# Editing a nanobody against a bacterial (2Fe-2S)-binding protein

The target is a bacterial (2Fe-2S)-binding protein: MSWEAICLVSALPVNELQEFMTSDGALVIVMHNALDEIKVYQGLCPHQRRSLADGYLGNNLLTCAAHMWQFDLQNGKGVNGTDCNLASYPTKIDGDQLMIDASAVEANSLW

The starting nanobody, numbered sequentially along its chain: DVQLQASGGGSVQAGGSLRLSCVASQNITNTYLMGWYRQVPGSQRERVALISIKYILYAGSVEGRFTISRDNAKNSIYLQMNNLKPEDSAVYYCRATGRAPYWGQGTQVTVSS

Predicted starting complex, target first:
Amino acid sequence: MSWEAICLVSALPVNELQEFMTSDGALVIVMHNALDEIKVYQGLCPHQRRSLADGYLGNNLLTCAAHMWQFDLQNGKGVNGTDCNLASYPTKIDGDQLMIDASAVEANSLW
Amino acid sequence: DVQLQASGGGSVQAGGSLRLSCVASQNITNTYLMGWYRQVPGSQRERVALISIKYILYAGSVEGRFTISRDNAKNSIYLQMNNLKPEDSAVYYCRATGRAPYWGQGTQVTVSS
Repeated sequence: MSWEAICLVSALPVNELQEFMTSDGALVIVMHNALDEIKVYQGLCPHQRRSLADGYLGNNLLTCAAHMWQFDLQNGKGVNGTDCNLASYPTKIDGDQLMIDASAVEANSLW
Repeated sequence: DVQLQASGGGSVQAGGSLRLSCVASQNITNTYLMGWYRQVPGSQRERVALISIKYILYAGSVEGRFTISRDNAKNSIYLQMNNLKPEDSAVYYCRATGRAPYWGQGTQVTVSS
């Protein structure tokens, strides 16, 4: 277990995806929703090497720009015919720091 | 605070090339997530290229024509733009993301047919 600061909570707009980098160079997306929940998922699409931050967000549903794979950002699960889930990161808040534990998380990838 | 200065924009004929530069006020180009974005008036900013410790990613519309690079000794990133098209005309911005994002000033690129 290895906690690292990924971003400032104050830097997170509500209901918008933000993209950050872990200390080891992995990309993550961060969603701060209207219920004051923060979700952190892998930033690369599991289907194609594309950033999910470039996707379309509506109704807490993230659509990857490449082949329109869809993920429910409440839980990271693929929906509407999507065969893969987003890997999620454990989170905690320490002051204004959003912390994640990337030590046991491997991004899902078909490529 | 990180300050970013973008330069190198200008006017060019279709098929031409330009090289954009972005200089950071601190030594962060090998530790922050760095990128180039562009914006046409009335539209949202779109990511063009991203360079991190581990990855280089491009928008599909520029892949094979644009190359992002960095020179950590000069605290700089670059965007080499080849085979420019009129649809590449936009204000180009650099961005650096540590634990919060920082934006540079824009530099105008205009490609005439």

All structures and binding effects here are computed, so experiments could tell a different story.

## CDR1 and CDR3 around target Glu19 and Phe20

Round 1 makes the edit L33I in CDR1, where the binder's Leu33 rests against target Glu19, Phe20 and Leu27. Predicted affinity is higher, and this design becomes the reference. Ile33 keeps those partners and adds target Met21, perhaps because branching nearer the backbone suits this strand surface. Binder Lys54 gains a hydrogen bond to the target's Asp24 backbone, while Ser52 and Ile53 ease away from target Met21 and Gly25, respectively.

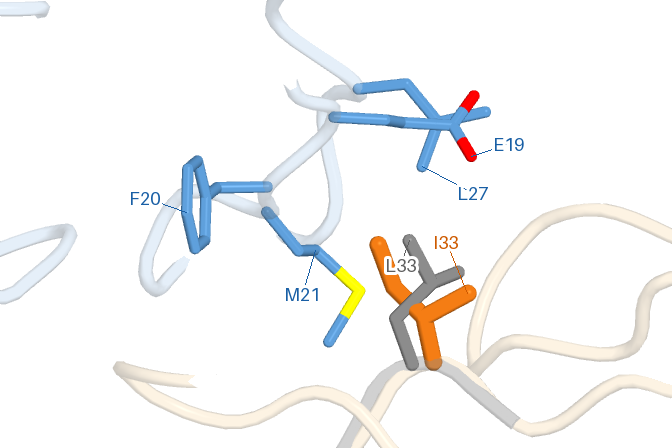
L33I beside target Glu19, Phe20, Met21 and Leu27, with the old side chain gray, the new one orange and target residues blue. Only one of the repeated predictions is pictured each time, with dashes for its possible hydrogen bonds; only those that persist from model to model count as bonds in the text.

Round 2 tries T97N in CDR3, where Thr97 leans on target Phe20. The predicted effect is strongly negative. Asn97 still meets Phe20 and hydrogen-bonds to the target's Glu19 backbone, but binder Lys54 loses its bond to target Asp24. The new bond may not repay the cost of stripping water from an amide in this setting.

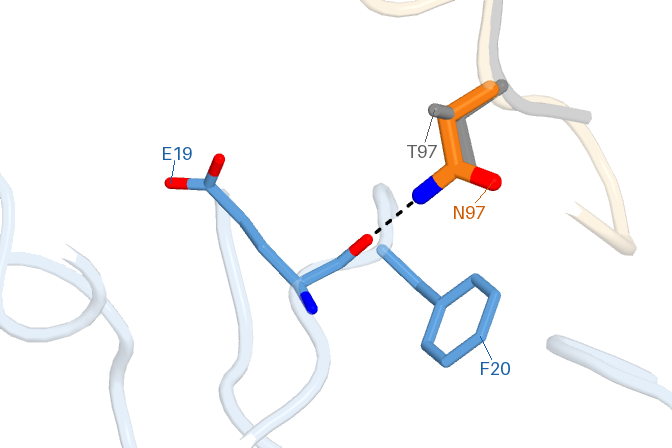
T97N with target Glu19 and Phe20.

## CDR2 and the target strand from Ala5 to Leu8

Round 3 is T31S+L50Y. Binder Thr31 only grazes target Met21, as Leu50 does target Glu19. Predicted affinity is lower. Ser31 stays peripheral, while Tyr50 hydrogen-bonds to Glu19 and lies against target Leu27. Binder Ile53 and Tyr55 also gain packing, so the contacts do not explain the loss.

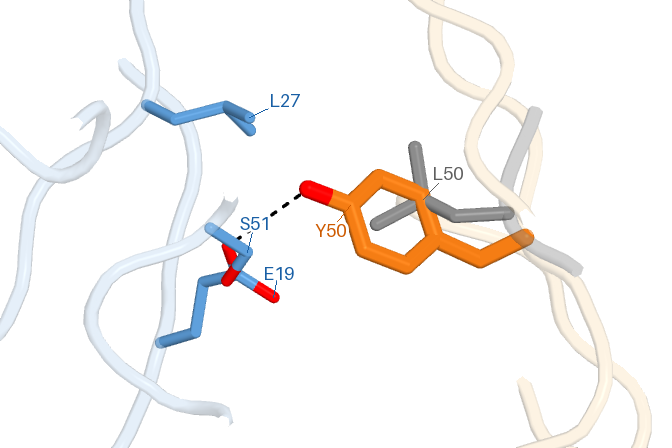
L50Y among target Glu19, Leu27 and Ser51.

Round 4 combines I56W+L57Q+R99M. In CDR2, Leu57 contacts target Arg49 and Ile56 brushes it. In CDR3, Arg99 lies along target Ala5 to Leu8, pairs backbone to backbone with Leu8 and hydrogen-bonds to target Gln97. Predicted affinity is much lower. The variant cannot be placed reliably on the target, and no single edit can be blamed.

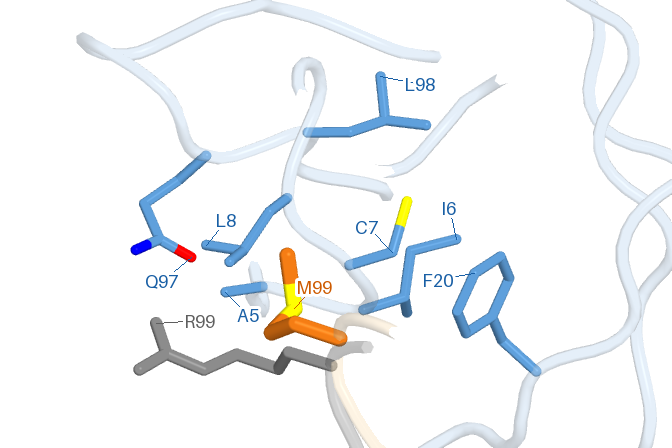
R99M, overlaid on the reference pose, near target Ala5 to Leu8 and Gln97.

Round 5 tests I53L+G98L+R99L. Binder Ile53 skims target Met21 and Gly25, Gly98 skims target Ile6 and Phe20, and Arg99 follows the Ala5 to Leu8 strand. The predicted effect is about neutral. Leu53 settles more closely on its neighbors, and Leu98 remains marginal. Leu99 keeps the strand packing and backbone bond without the bond to target Gln97, suggesting that a nonpolar chain can do much of arginine's job.

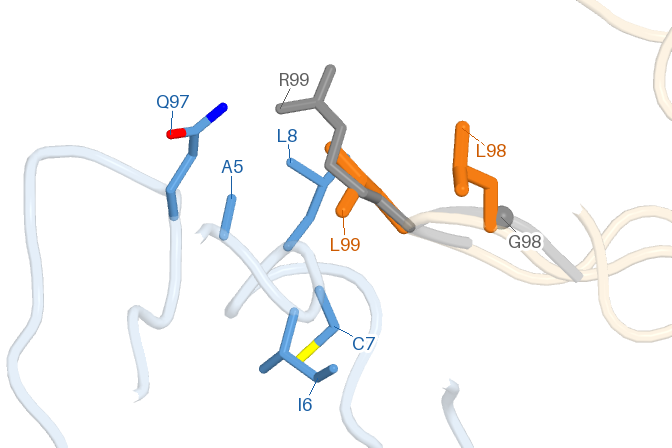
G98L+R99L beside target Ala5 to Leu8 and Gln97.

## The patch around target Met21 and Leu27

Round 6 brings I33N+L50R+A100M. Binder Ile33 covers target Glu19 to Met21 and Leu27, whereas Leu50 just reaches target Glu19, and Ala100 target Leu8, Ala11 and Phe20. The predicted effect is sharply negative, with no dependable binding pose. A polar asparagine on a largely hydrophobic patch is a plausible cause, though either bulkier replacement could contribute.

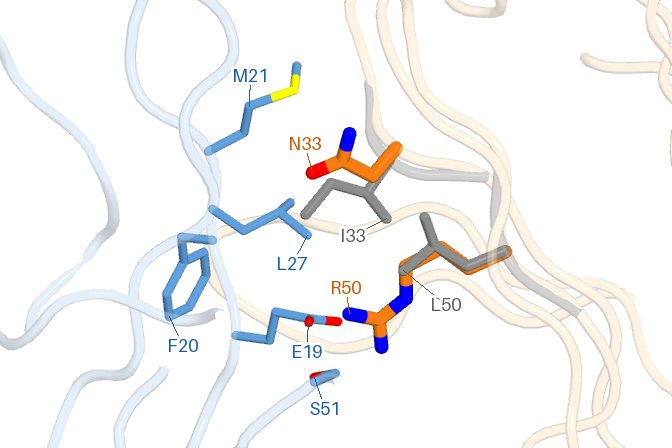
I33N+L50R, overlaid on the reference pose, with target Glu19 to Met21, Leu27 and Ser51.

In round 7, I33L+K54R changes Ile33 on that same patch and Lys54, which bonds to the target's Asp24 backbone and touches Gly25. Predicted affinity comes out lower. Arg54 lies against target Asp24 to Ala26 without the hydrogen bond. Leu33 reaches all of isoleucine's partners, including Met21, so the gain in round 1 probably reflects fit more than that added contact.

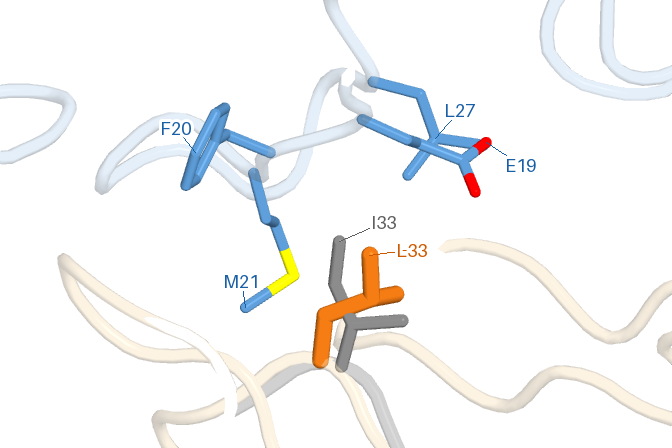
I33L against target Glu19, Phe20, Met21 and Leu27.

Round 8 applies Y55R+R99I. Binder Tyr55 sits on target Leu27 and Leu44, and Arg99 on the Ala5 to Leu8 strand. Predicted affinity is far lower, and no trustworthy pose emerges. A charge facing leucines may be costly, or isoleucine may fit the strand poorly.

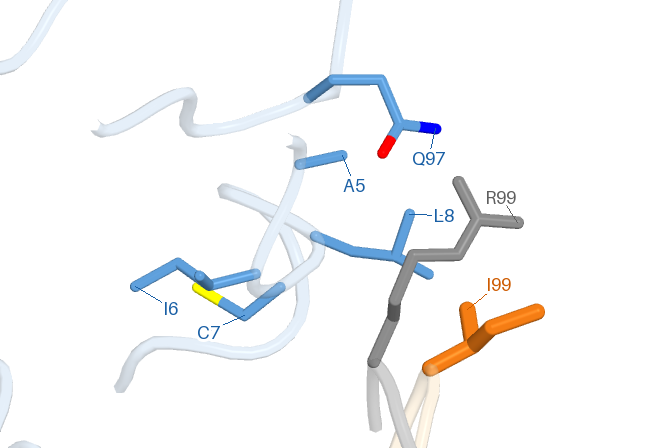
R99I, overlaid on the reference pose, beside target Ala5 to Leu8 and Gln97.

Round 9, Y32T+Y55I+R99L, edits those same positions plus Tyr32, which has only glancing contact with target Met21. Predicted affinity is essentially unchanged. Thr32 stays marginal, Ile55 keeps target Leu27 but loses Leu44, and Leu99 holds the strand. Binder Ser52 regains target Met21. An aromatic ring at position 55 seems dispensable in this combination.

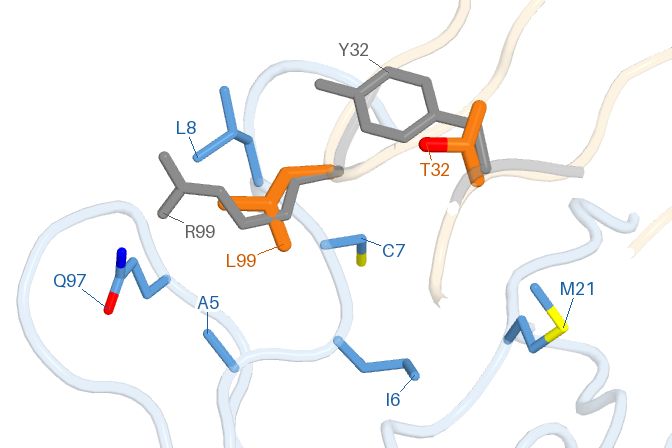
Y32T+R99L with target Ala5 to Leu8, Met21 and Gln97.

Round 10 uses I33S+R99Y, replacing Ile33 on the target's Phe20 patch and Arg99 on its Leu8 strand. The predicted effect is large and negative. Tyr99 retains the strand contacts, but Ser33 keeps only a faint touch on target Met21, and the bonds to target Asp24 and Gln97 disappear. Serine is probably too small and polar for the patch, although tyrosine may share the blame.

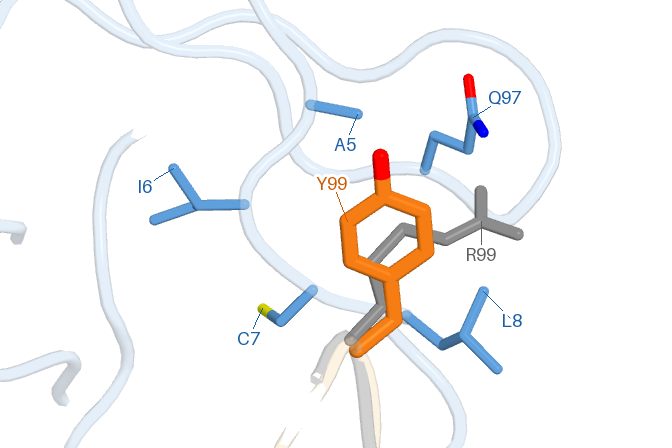
R99Y along target Ala5 to Leu8, with Gln97.

Round 11 alters the same patch and strand residues with I33M+R99I. Predicted affinity is again much lower. Met33 misses target Leu27, Ile99 keeps the strand contacts, and the same hydrogen bonds are lost. Hydrophobicity alone seems insufficient: flexible methionine at 33, beta-branched isoleucine at 99, or both may fit badly.

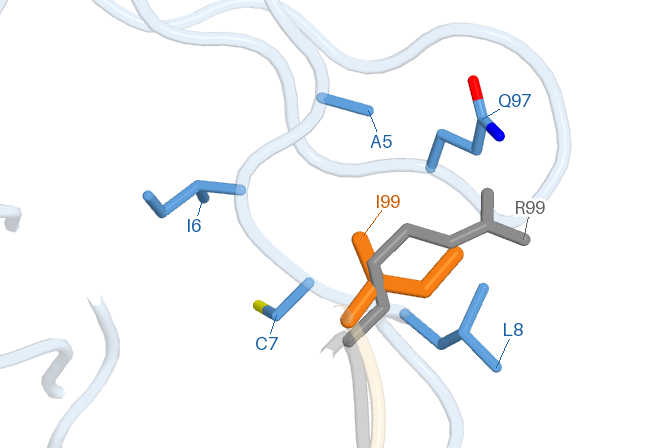
R99I next to target Ala5 to Leu8 and Gln97.

## CDR3 and the rim of the interface

Round 12 is T31V+G98L+R99L. Binder Thr31 lightly touches target Met21, Gly98 grazes target Ile6 and Phe20, and Arg99 lines the Leu8 strand. Predicted affinity stays about level. Val31 and Leu98 hardly engage the target, while Leu99 preserves the strand packing. Binder Ile33, Lys54 and Thr97 lose their respective interactions with target Glu19, Asp24 and Phe20, at no evident net cost.

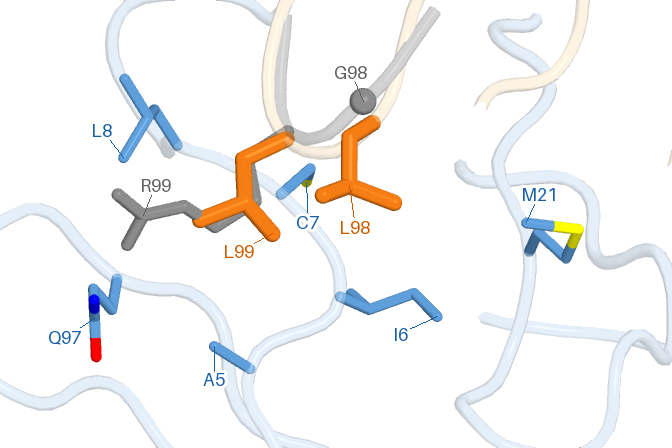
G98L+R99L near target Ala5 to Leu8, Met21 and Gln97.

Round 13 takes G98L+R99L alone, changing the glycine near target Phe20 and the arginine on the strand. The predicted effect is roughly neutral. Leu98 adds little, and Leu99 again keeps the backbone bond to target Leu8. Comparison with rounds 5 and 12 suggests that neither I53L nor T31V matters much alongside this pair.

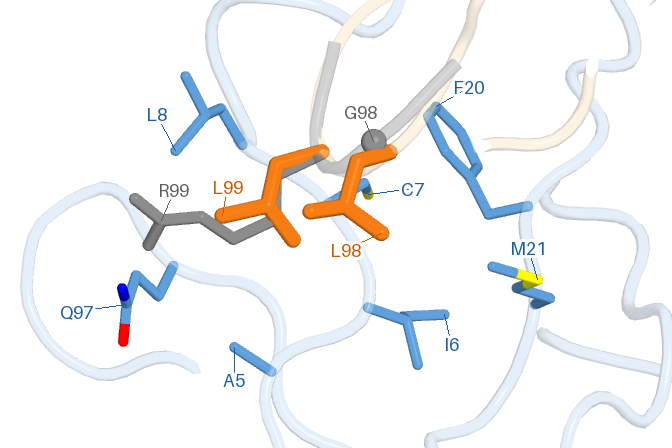
G98L+R99L with target Ala5 to Leu8, Phe20, Met21 and Gln97.

Round 14 introduces L50I+R99K, at the leucine bordering target Glu19 and the arginine bonded to target Leu8 and Gln97. Predicted affinity hardly moves. Ile50 remains peripheral, and Lys99 keeps the backbone bond but packs only against target Ala5 and Cys7. Gains elsewhere, including a hydrogen bond from binder Arg95 to target Gln18, may compensate.

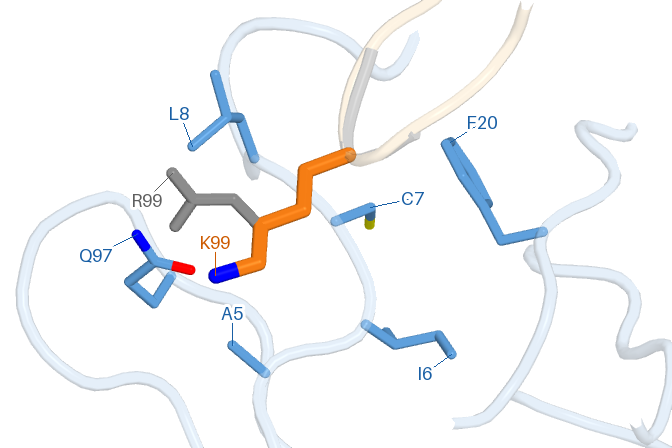
R99K beside target Ala5 to Leu8, Phe20 and Gln97.

Round 15 makes Y32A+R99M, where Tyr32 brushes target Met21 and Arg99 runs along the Leu8 strand. The predicted effect is positive, and both edits join Ile33 in the reference. Ala32 remains at the rim. Met99 keeps the strand packing and backbone bond, and rests against target Gln97 instead of hydrogen-bonding to it. Methionine may offer arginine's unbranched reach without its charge, but removing the tyrosine ring could also help.

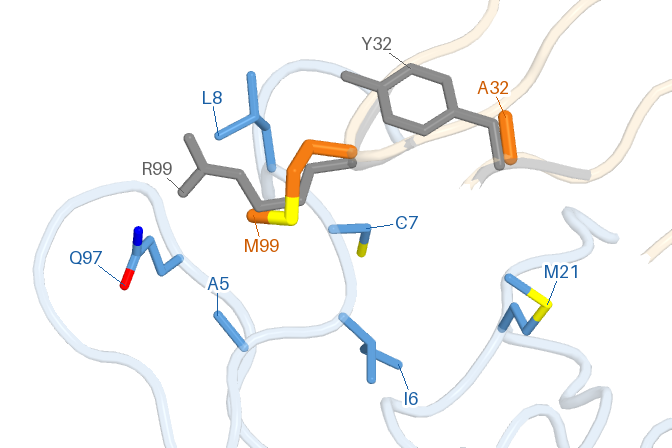
Y32A+R99M with target Ala5 to Leu8, Met21 and Gln97.

Round 16 tries I53L+T97N+G98Y. Binder Ile53 is loosely placed by target Met21 and Gly25, Thr97 contacts target Phe20, and Gly98 skims target Ile6 and Phe20. Predicted affinity is higher, so all three edits enter the reference. Leu53 closes onto Met21 and Gly25, while Asn97 bonds to the target's Glu19 backbone and lies against Glu19 and Phe20. Tyr98 only grazes Phe20, and Met99 loses target Ile6. Since T97N alone was strongly negative, its value probably depends on the surrounding residues, though no edit is isolated here.

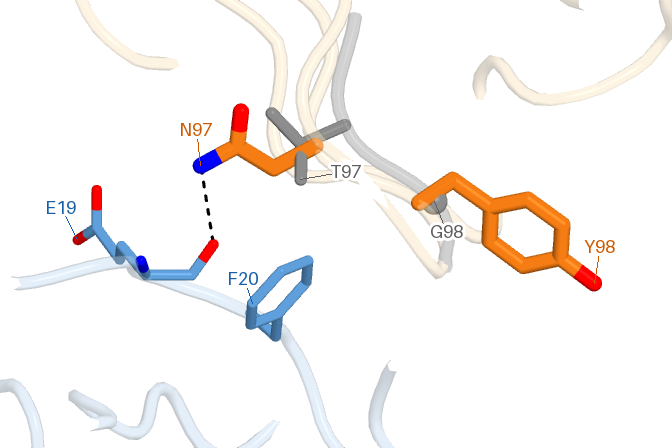
T97N+G98Y beside target Glu19 and Phe20.

Round 17 tests N97T+M99Y+A100V. Binder Asn97 engages target Glu19 and Phe20, Met99 holds target Ala5, Cys7 and Leu8, and Ala100 just reaches target Ala11 and Phe20. Predicted affinity is far lower. Tyr99 lies on the strand and bonds to target Gln97, Val100 meets Leu8, and Thr97 keeps Phe20. However, the hydrogen bonds to the target's Glu19 and Leu8 backbones vanish, as does binder Arg95's bond to target Gln18. CDR3 has probably shifted out of alignment.

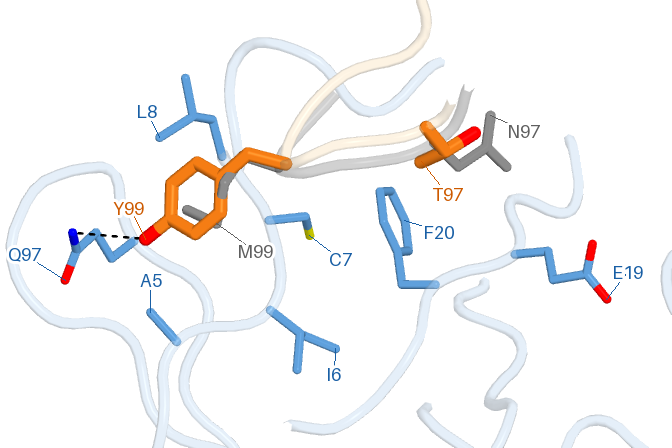
N97T+M99Y with target Ala5 to Leu8, Glu19, Phe20 and Gln97.

## The whole interface

The best design comes from round 16. It carries Y32A+L33I+I53L+T97N+G98Y+R99M, with a confidently modelled interface and much higher predicted affinity than the start.

Its sequence: DVQLQASGGGSVQAGGSLRLSCVASQNITNTAIMGWYRQVPGSQRERVALISLKYILYAGSVEGRFTISRDNAKNSIYLQMNNLKPEDSAVYYCRANYMAPYWGQGTQVTVSS

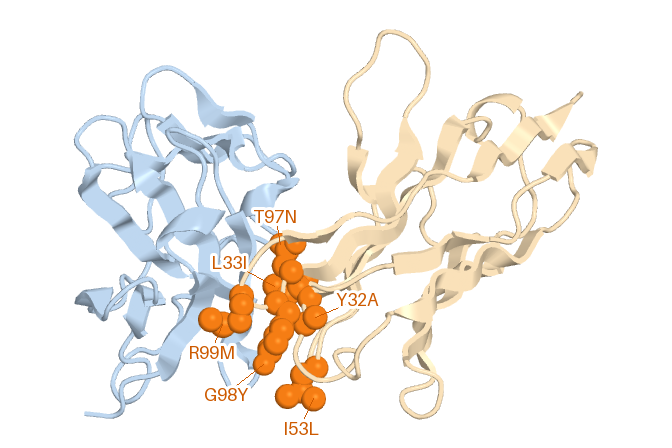
The final complex, with the target pale blue, the binder pale orange and side chains that differ from the start as orange spheres.

The predictions favor isoleucine at binder position 33, covering target Glu19 to Met21 and Leu27. At position 99 they favor an aliphatic stretch along the target strand, with the backbone paired to Leu8. Methionine appears in the best design, while arginine, leucine and lysine are tolerated. Asn97, bonded to the target's Glu19 backbone, is favored only in the company of the other late edits.

In CDR2, the favored design has Leu53 on target Met21, Lys54 bonded to target Asp24, a hydrophobic residue at 55 on target Leu27, and Leu57 on target Arg49 and Ser51. Framework Arg47 forms salt bridges with target Glu19 and Asp54, and binder Arg95 bonds to target Gln18, though neither arginine was varied.

The predictions argue against leucine, methionine or small polar residues at 33, tyrosine or isoleucine at 99, tyrosine or arginine at 50, and arginine at 55. Most of these warnings come from combined edits, so they are tentative. Overall, the predictions favor well-fitted nonpolar side chains and preserved backbone pairing over simply adding contacts.